# Substitutions in a minibinder against 3-hydroxylacyl-ACP dehydratase

The starting design is a 93-residue minibinder that meets 3-hydroxylacyl-ACP dehydratase from Myxococcia through an N-terminal strand, two helices and a hydrophobic C-terminal tail. All structures and binding outcomes here are computed predictions, not measurements.

Target sequence: MTAFPPVAELVPHEAPMCLIDEVLDAGDTHIVCGYTPLPGAPFAQPDGIEAVVALEYMAQTIAAFAGLEGRAQGEPPKIGYLLGCRQLTLHRARLALGVPLRIEVRRVFGDAALGNFACVVHDAQGPVAEAQLSVAQPGPGMALPGDA

Starting design: VRTYDEDYSPSERRVLKEIAELFQRLGKDGRKRLAAALASVAGKSKEEAREALERIADDPEFGDPVMKRLIRLALEFIEDAPPKVFRLFFFFF

Co-folded model of the target and the binder:
Amino acid sequence: MTAFPPVAELVPHEAPMCLIDEVLDAGDTHIVCGYTPLPGAPFAQPDGIEAVVALEYMAQTIAAFAGLEGRAQGEPPKIGYLLGCRQLTLHRARLALGVPLRIEVRRVFGDAALGNFACVVHDAQGPVAEAQLSVAQPGPGMALPGDA
Amino acid sequence: VRTYDEDYSPSERRVLKEIAELFQRLGKDGRKRLAAALASVAGKSKEEAREALERIADDPEFGDPVMKRLIRLALEFIEDAPPKVFRLFFFFF
Repeated sequence: MTAFPPVAELVPHEAPMCLIDEVLDAGDTHIVCGYTPLPGAPFAQPDGIEAVVALEYMAQTIAAFAGLEGRAQGEPPKIGYLLGCRQLTLHRARLALGVPLRIEVRRVFGDAALGNFACVVHDAQGPVAEAQLSVAQPGPGMALPGDA
Repeated sequence: VRTYDEDYSPSERRVLKEIAELFQRLGKDGRKRLAAALASVAGKSKEEAREALERIADDPEFGDPVMKRLIRLALEFIEDAPPKVFRLFFFFF
């Protein structure tokens, strides 16, 4: 029995593109999710998954964090979008199928409308990928950096 | 070990913002339909992604104008974006 809602209730993604399996832990500024990519999963090739796909796992984990924040205020899941990343570091070329991943994201600054997150994906062998992601939610009257 | 900095340009961010806004306006059935299409081409070529999205846009059984606009913007983004993370499904949060 977990204390957290299913990820499908926290994110606007739909199967089969809702990739994250479960929330493992959460606090005021962070969330940890689990995902085990299996054969046939999105992005899966016979020899695994290109490591850069970890960026999507980070993004959906941020979505789950935003979903928990919104749920605490009675709000439905809302979509955001990626503005960019800094220091996307890939420690491996490919991710193995059937190997559980942990995705940890922490809001370093910002809020629900415009935030920056430190993200790490790792497994039992250590870090797989790291990045700082900047993300935004669309909304009335909110101007993003670089809007024309 | 490989390290990247990747930022979307102002024009790319504007397109992504509009795609996100349209996605929020889709009903659950539209979101499921889009998810199935994107999953079918995740990790595949840019050309395969284009073909899958065009099939949704051209489906006579699906006349949702929000979906059609969303697909058109997604196709433009795939074609016009510099090769950065464009092989990844454009991320929604």

Binder residues 2–8 run alongside the target strand spanning L83–L90, joined by backbone hydrogen bonds and a salt bridge from D7 to target R86. The first helix lies against target P12, I79, Y81 and P138, and the second against target E14, P16 and M17. The tail ends with F93 among target A59, G80 and V135. Each variant is built from and compared with the best design so far, called the parent.

## 1. Y8M/E21I/Q24M

In the modelled complex, Y8M/E21I/Q24M is roughly affinity-neutral. M8 loses contact with target L82 but keeps the backbone hydrogen bond to target L83. In the first helix, I21 adds contacts with target M142 and L144, and M24 stays on target I79. The added hydrophobic contact brings no net gain, so the parent stands.

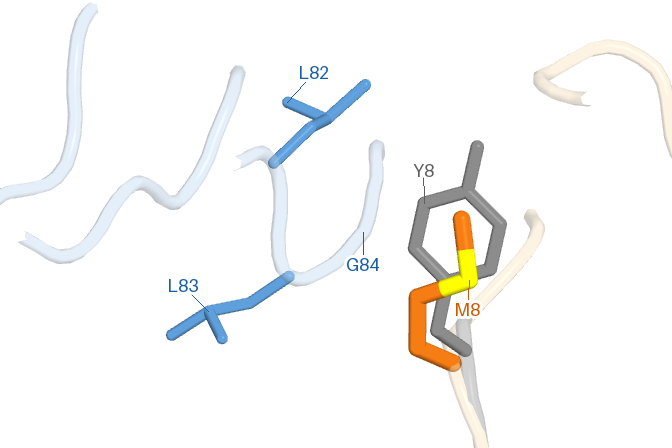
Y8M beside target L82, L83 and G84, with the old side chain gray, the new one orange and target residues blue. The close-ups each come from a single predicted structure, whose polar contacts are dashed; some don't hold up in repeat predictions, and the text doesn't count them.

## 2. L16P/F92K/F93Y

The L16P/F92K/F93Y variant shows far poorer predicted binding. In the parent, L16 rests on target Y81, the F92 backbone bonds to target H13, and F93 occupies a largely nonpolar site. The variant cannot be placed reliably, so causes are inferred: proline may break the first helix, and the tail may resist added polarity.

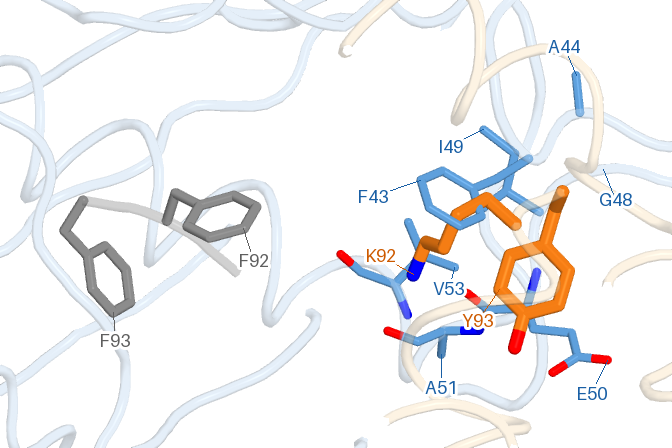
F92K and F93Y, overlaid on the parent's pose, with target F43, I49, E50 and V53.

## 3. R13L/K17F/L88F

The predicted affinity of R13L/K17F/L88F sinks below the parent's. L13 still touches target L83 but cannot make arginine's side-chain hydrogen bond to that backbone. In the tail, F88 loses leucine's contact with target L55. These losses may outweigh the reach of F17 from target Y81 to P145.

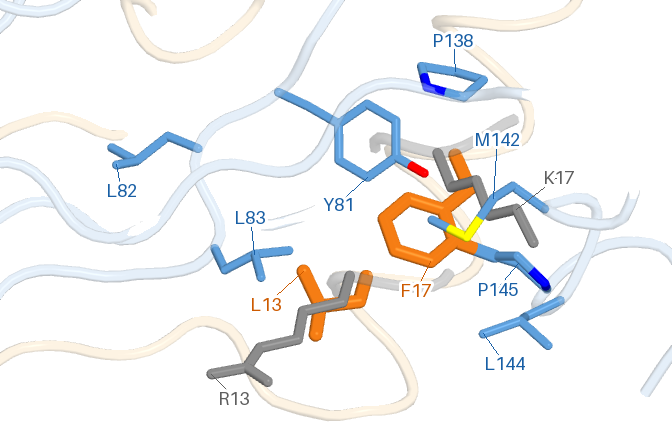
K17F and R13L with target Y81, L83 and P145.

## 4. Y4R/E21R/R31M

Next to the parent, Y4R/E21R/R31M is predicted to bind far worse. No dependable pose emerges. The parent's Y4 pairs with the target strand and lies against target L88 and L90, a hydrophobic surface that probably suits arginine poorly. The charge reversal beside target P138 and the loss of R31, which only grazes the target, may also contribute.

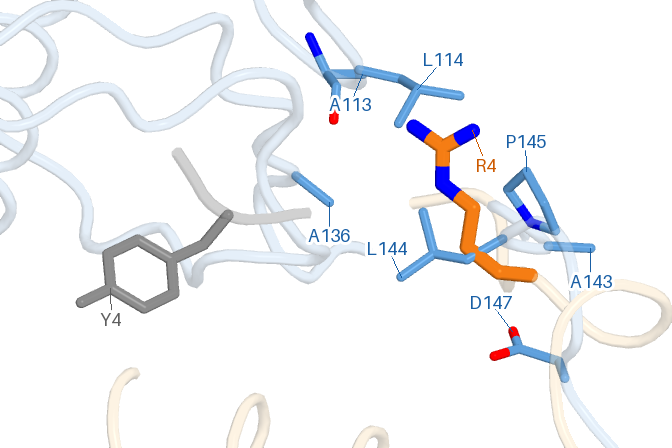
Y4R, overlaid on the parent's pose, with target A113, L114, L144 and D147.

## 5. F23Y/L38R/F93V

On this prediction, F23Y/L38R/F93V would make binding stronger. Y23 keeps the ring contacts with target P12 and I79 and adds a hydrogen bond to the P12 backbone. R38 preserves packing against target M17 while forming a salt bridge with target E56. The smaller V93 retains the contacts of F93. Adding polar bonds without sacrificing packing plausibly explains the gain, and all three substitutions carry forward.

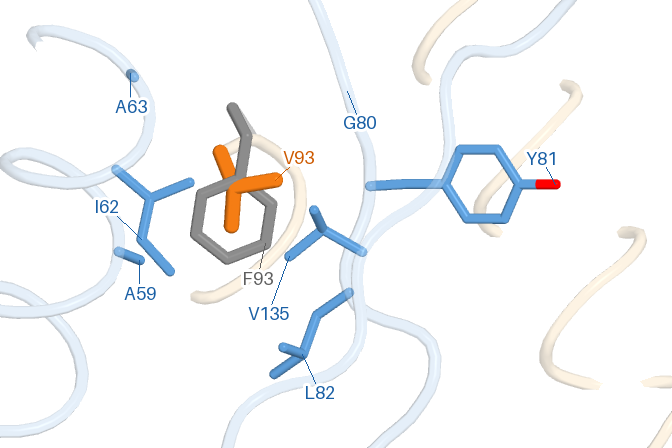
F93V among target A59, I62, G80 and V135.

## 6. A42K/V85W/F90Y

The A42K/V85W/F90Y variant is expected to bind less avidly than the parent. K42 keeps target F43 but gives up target P42, which binder A39 now touches. In the tail, W85 only brushes target E50, and Y90 gains target L55 and L82, while V93 loses target A59. The larger side chains may unsettle a close fit.

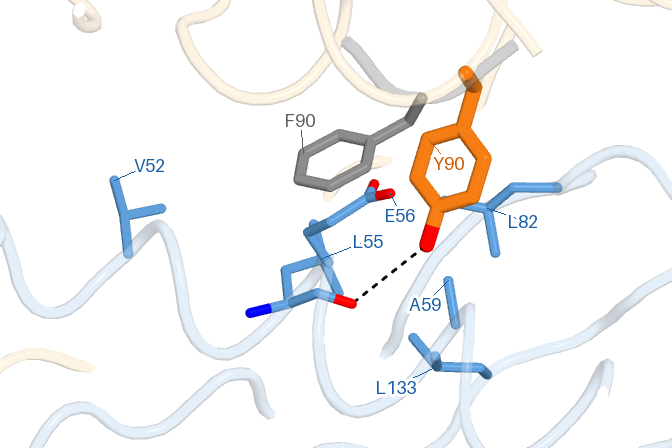
F90Y near target L55, E56 and L82.

## 7. R2V/T3W/K17F

In the modelled complex, R2V/T3W/K17F reduces affinity. V2 loses the backbone hydrogen bond to target L90. W3 trades threonine's contacts for a backbone bond to target L88 and packing on target T89 and L90, suggesting altered strand pairing. New contacts from F17 to target L144 and P145 do not rescue the variant.

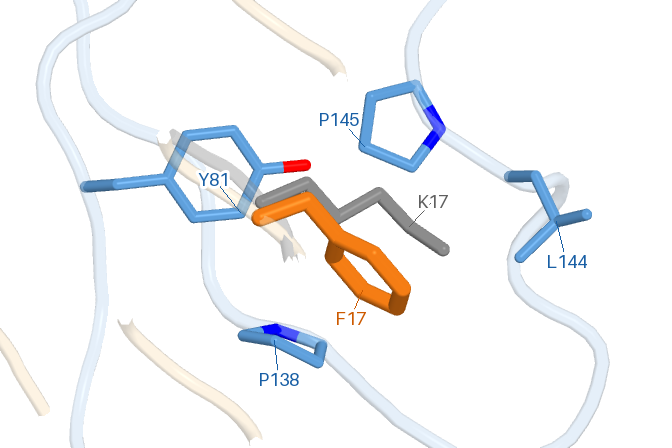
K17F with target Y81, P138, L144 and P145.

## 8. A35V/A39I/V85I

The A35V/A39I/V85I variant shows much poorer computed binding, and its position on the target is uncertain. In the parent, A35 and A39 face the target loop bearing E14, P16 and M17, whereas V85 has no consistent partner. Branched side chains probably crowd a helix face where alanine allows close approach.

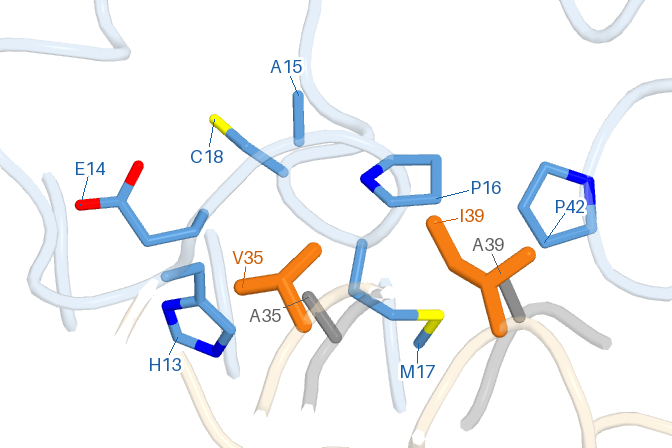
A35V and A39I, overlaid on the parent's pose, with target E14, P16 and M17.

## 9. V1Q/D7E/Y8P

The predicted affinity of V1Q/D7E/Y8P stays about level with the parent's. Q1 gains packing on target T89 and a hydrogen bond to target H91, and E7 conserves the salt bridge to target R86. P8 still touches target L83 but, lacking an amide hydrogen, loses the backbone bond. Binder V93 also loses target V135. Gains and losses may cancel, and the parent is kept.

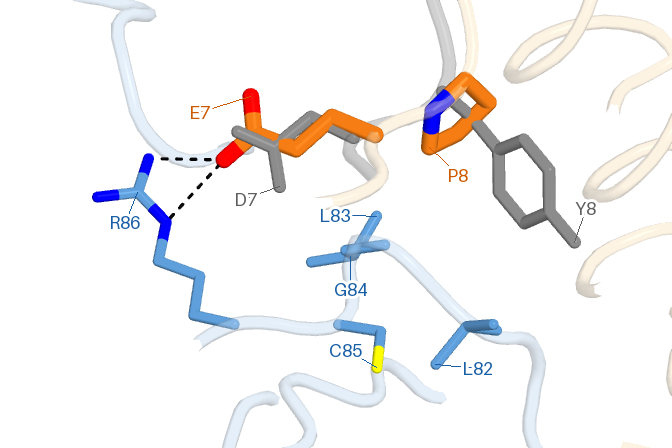
Y8P and D7E along target L83, G84, C85 and R86.

## 10. Q24N/D29A/F86L

Next to the parent, Q24N/D29A/F86L is predicted to bind better. The shorter amide of N24 hydrogen-bonds to the backbone of target I79, where glutamine only packs. L86 settles on target G84, whereas F86 has no stable contact, and binder F89 now engages target L55 and E56. A29 remains off the interface. The new bond and a better-seated tail may both help, and this variant becomes the parent.

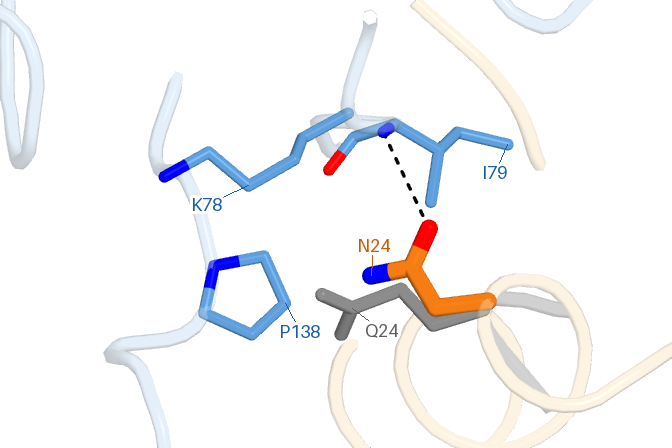
Q24N beside target K78, I79 and P138.

## 11. R2V/V85P/F89A

On this prediction, R2V/V85P/F89A would weaken binding. V2 keeps its backbone bond to target L90 this time, which points toward the tail. A89 cannot replace the ring that covers target V53, L55 and E56. P85 draws back from target V52, which V85 contacts in this parent, and V93 loses target I62.

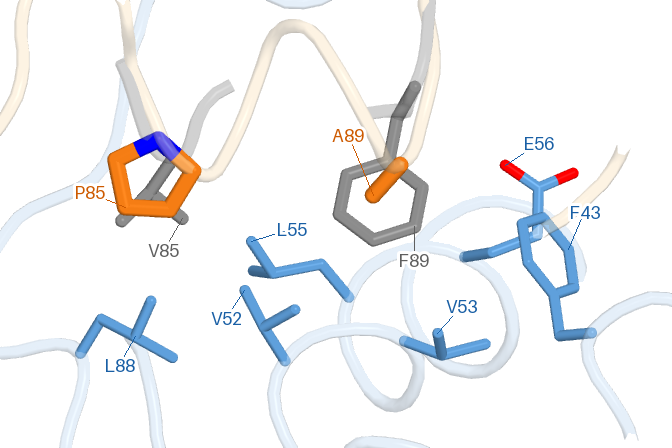
F89A and V85P with target V52, V53, L55 and E56.

## 12. R13L/L86F/V93R

The R13L/L86F/V93R variant is expected to bind less tightly than the parent. R93 loses target A59, I62 and V135 and the backbone bond to target G80, consistent with a long, charged side chain fitting this nonpolar site poorly. L13 again forfeits the hydrogen bond to target L83, and F86 exchanges target G84 for L55 and L82.

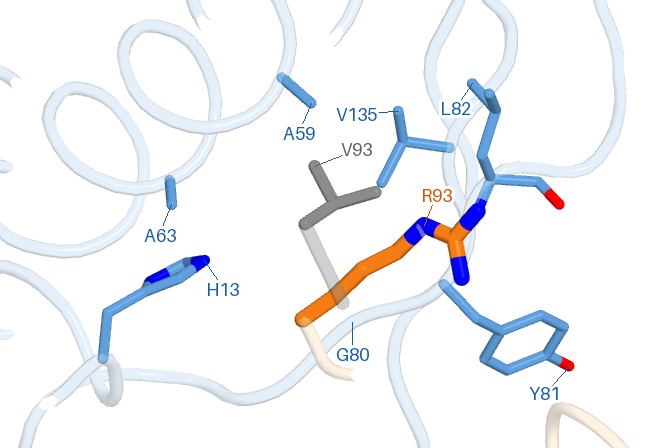
V93R with target A59, G80, Y81, L82 and V135.

## 13. E21Q/Y23I/V85K

In the modelled complex, E21Q/Y23I/V85K lowers affinity. Q21 stays on target P138, but I23 loses both packing and hydrogen bonding with target P12. K85 leaves the nonpolar target V52, while binder Y4 and L86 also shed contacts. New salt bridges from D5 and R87 to target R86 and E50, respectively, apparently fail to compensate.

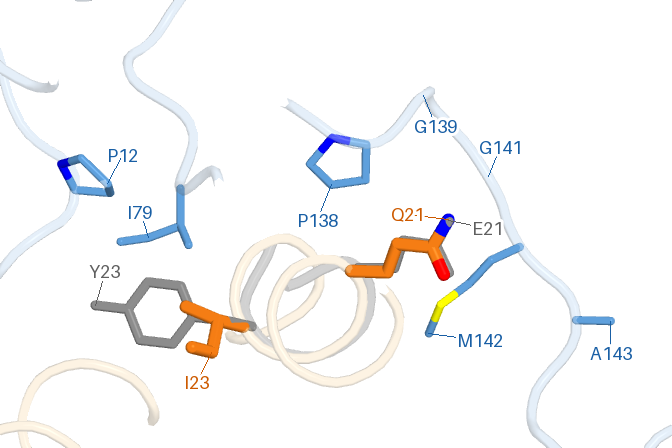
Y23I and E21Q with target P12, I79 and P138.

## 14. R31I/A42M/L88V

The R31I/A42M/L88V variant shows far poorer predicted binding. A42 sits against target P42 and F43, whereas M42 lies on target M17, suggesting that the longer side chain does not fit the original site. Binder positions 31 and 88 make little target contact before or after, so the contacts only partly explain so large a loss.

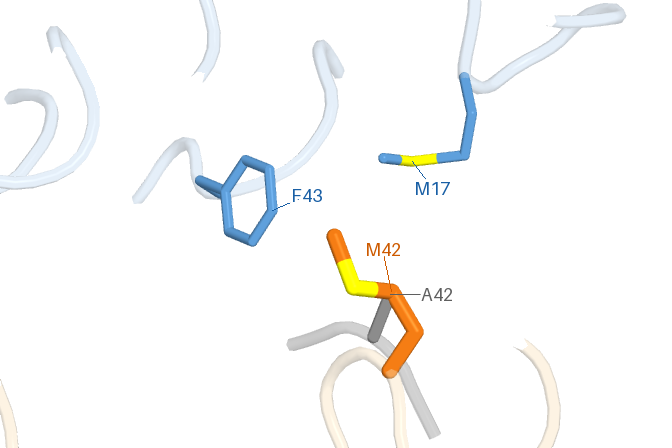
A42M with target M17 and F43, the parent overlaid on the variant's pose.

## 15. E6N/N24M/F92W

The predicted affinity of E6N/N24M/F92W falls below the parent's. N6 retains the backbone bond to target C85. M24 touches target I79 and P138 but lacks asparagine's hydrogen bond, and L86 leaves target G84. W92 moves from target I79 to a broad patch including A59, I62 and V135. That patch already holds V93 in the parent, so the added contact may offer little.

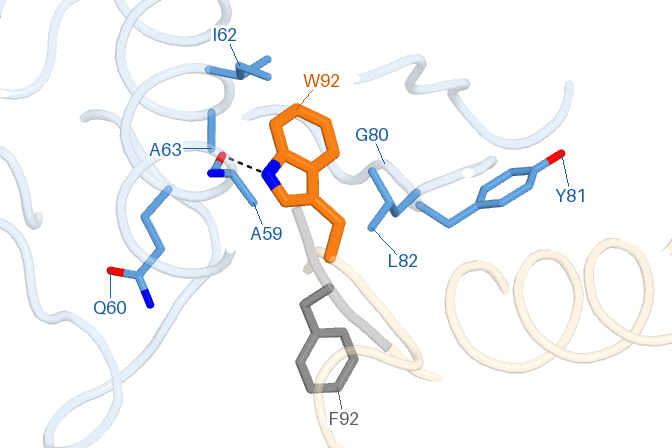
F92W among target A59, I62, G80 and Y81.

## 16. Y4D/A20E/F89K

Next to the parent, Y4D/A20E/F89K is predicted to bind far worse, with no trustworthy placement. Each substitution puts charge at a packing position: Y4 lies on target L88 and L90, A20 on target P138, and F89 on target V53, L55 and E56. Lost packing and the cost of burying charge are likely causes.

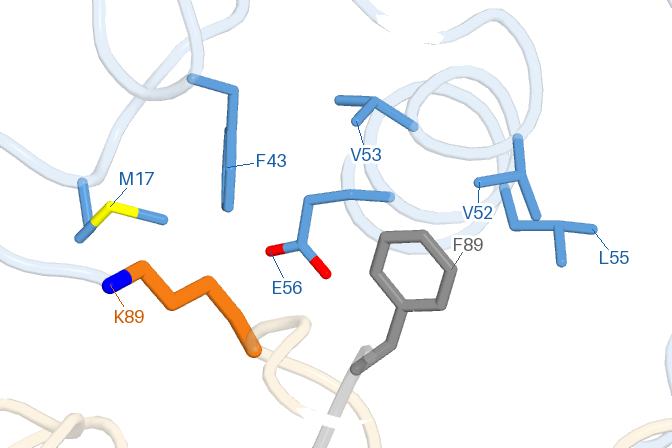
F89K with target V53, L55 and E56.

## 17. R2N/Y23I/F92W

On this prediction, R2N/Y23I/F92W would make binding weaker. N2 preserves the backbone bond to target L90, and W92 shifts from target I79 to Y81. I23 keeps target I79 but again loses target P12. The repeated loss suggests that tyrosine's ring and hydroxyl matter, although F92W also recurs in weaker variants.

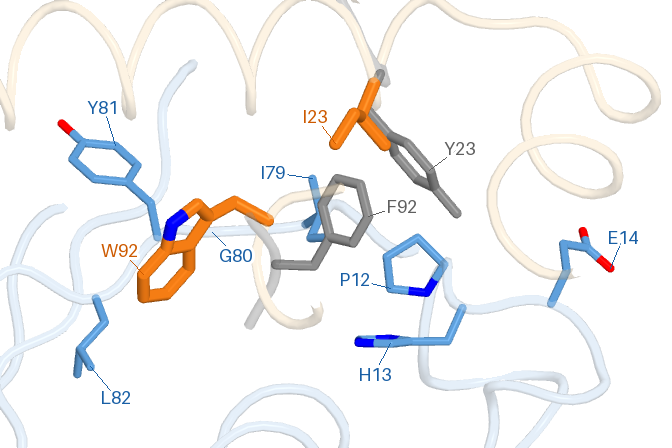
F92W and Y23I with target P12, I79 and Y81.

## 18. N24E/R38A/F89L

The N24E/R38A/F89L variant is expected to bind less avidly than the parent. E24 touches target I79 without the hydrogen bond, plausibly because a carboxylate cannot donate one. A38 keeps target M17 but loses the salt bridge to target E56. L89 finds no lasting contact, and binder A20, V85 and L86 lose their packing, suggesting that hydrophobicity alone is insufficient at position 89.

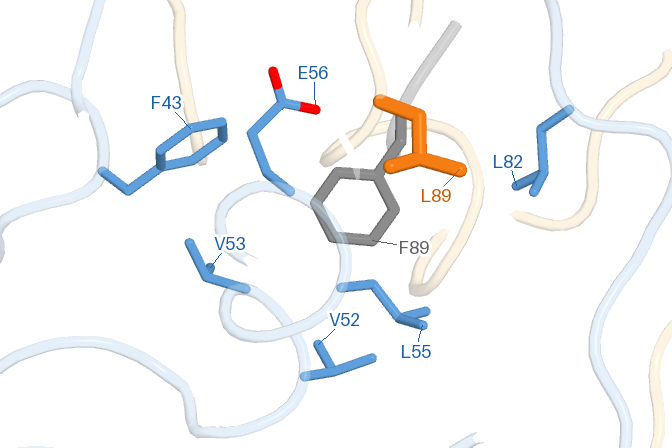
F89L with target V52, V53, L55 and E56.

## The final design and what the target favors

The best design is variant 10, which carries F23Y/Q24N/D29A/L38R/F86L/F93V. It is predicted to bind better than the starting design, with a confidently modelled interface.

Final design: VRTYDEDYSPSERRVLKEIAELYNRLGKAGRKRLAAARASVAGKSKEEAREALERIADDPEFGDPVMKRLIRLALEFIEDAPPKVLRLFFFFV

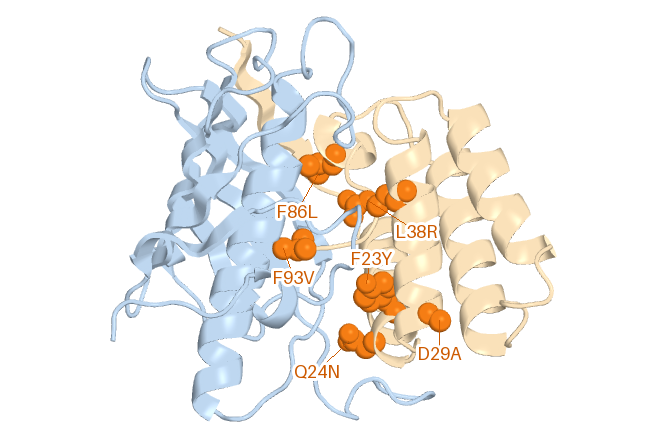
The final complex, with the target pale blue, the binder pale orange and side chains that differ from the start as orange spheres.

Because substitutions come in groups, preferences at single positions are inferences. The predictions favor a binder strand paired with target L83–L90, with an aromatic side chain at position 4 over target L88 and L90 and an acid at 7 facing target R86. On the helices, they favor hydrogen-bond donors that reach the target backbone: R13 to L83, Y23 to P12 and N24 to I79. They also favor arginine at 38, spanning target M17 and E56, and alanine at 35, 39 and 42, where the chains approach closely.

In the tail, the favored pattern is aliphatic residues at 85 and 86, phenylalanine at 89 over target V53 and L55, and a compact hydrophobic residue at 93 among target A59, I62 and V135. The predictions argue against proline in the first helix, bulk at the three alanines or position 92, charge at 4, 89 or 93, and trading hydrogen bonds for extra hydrophobic contact.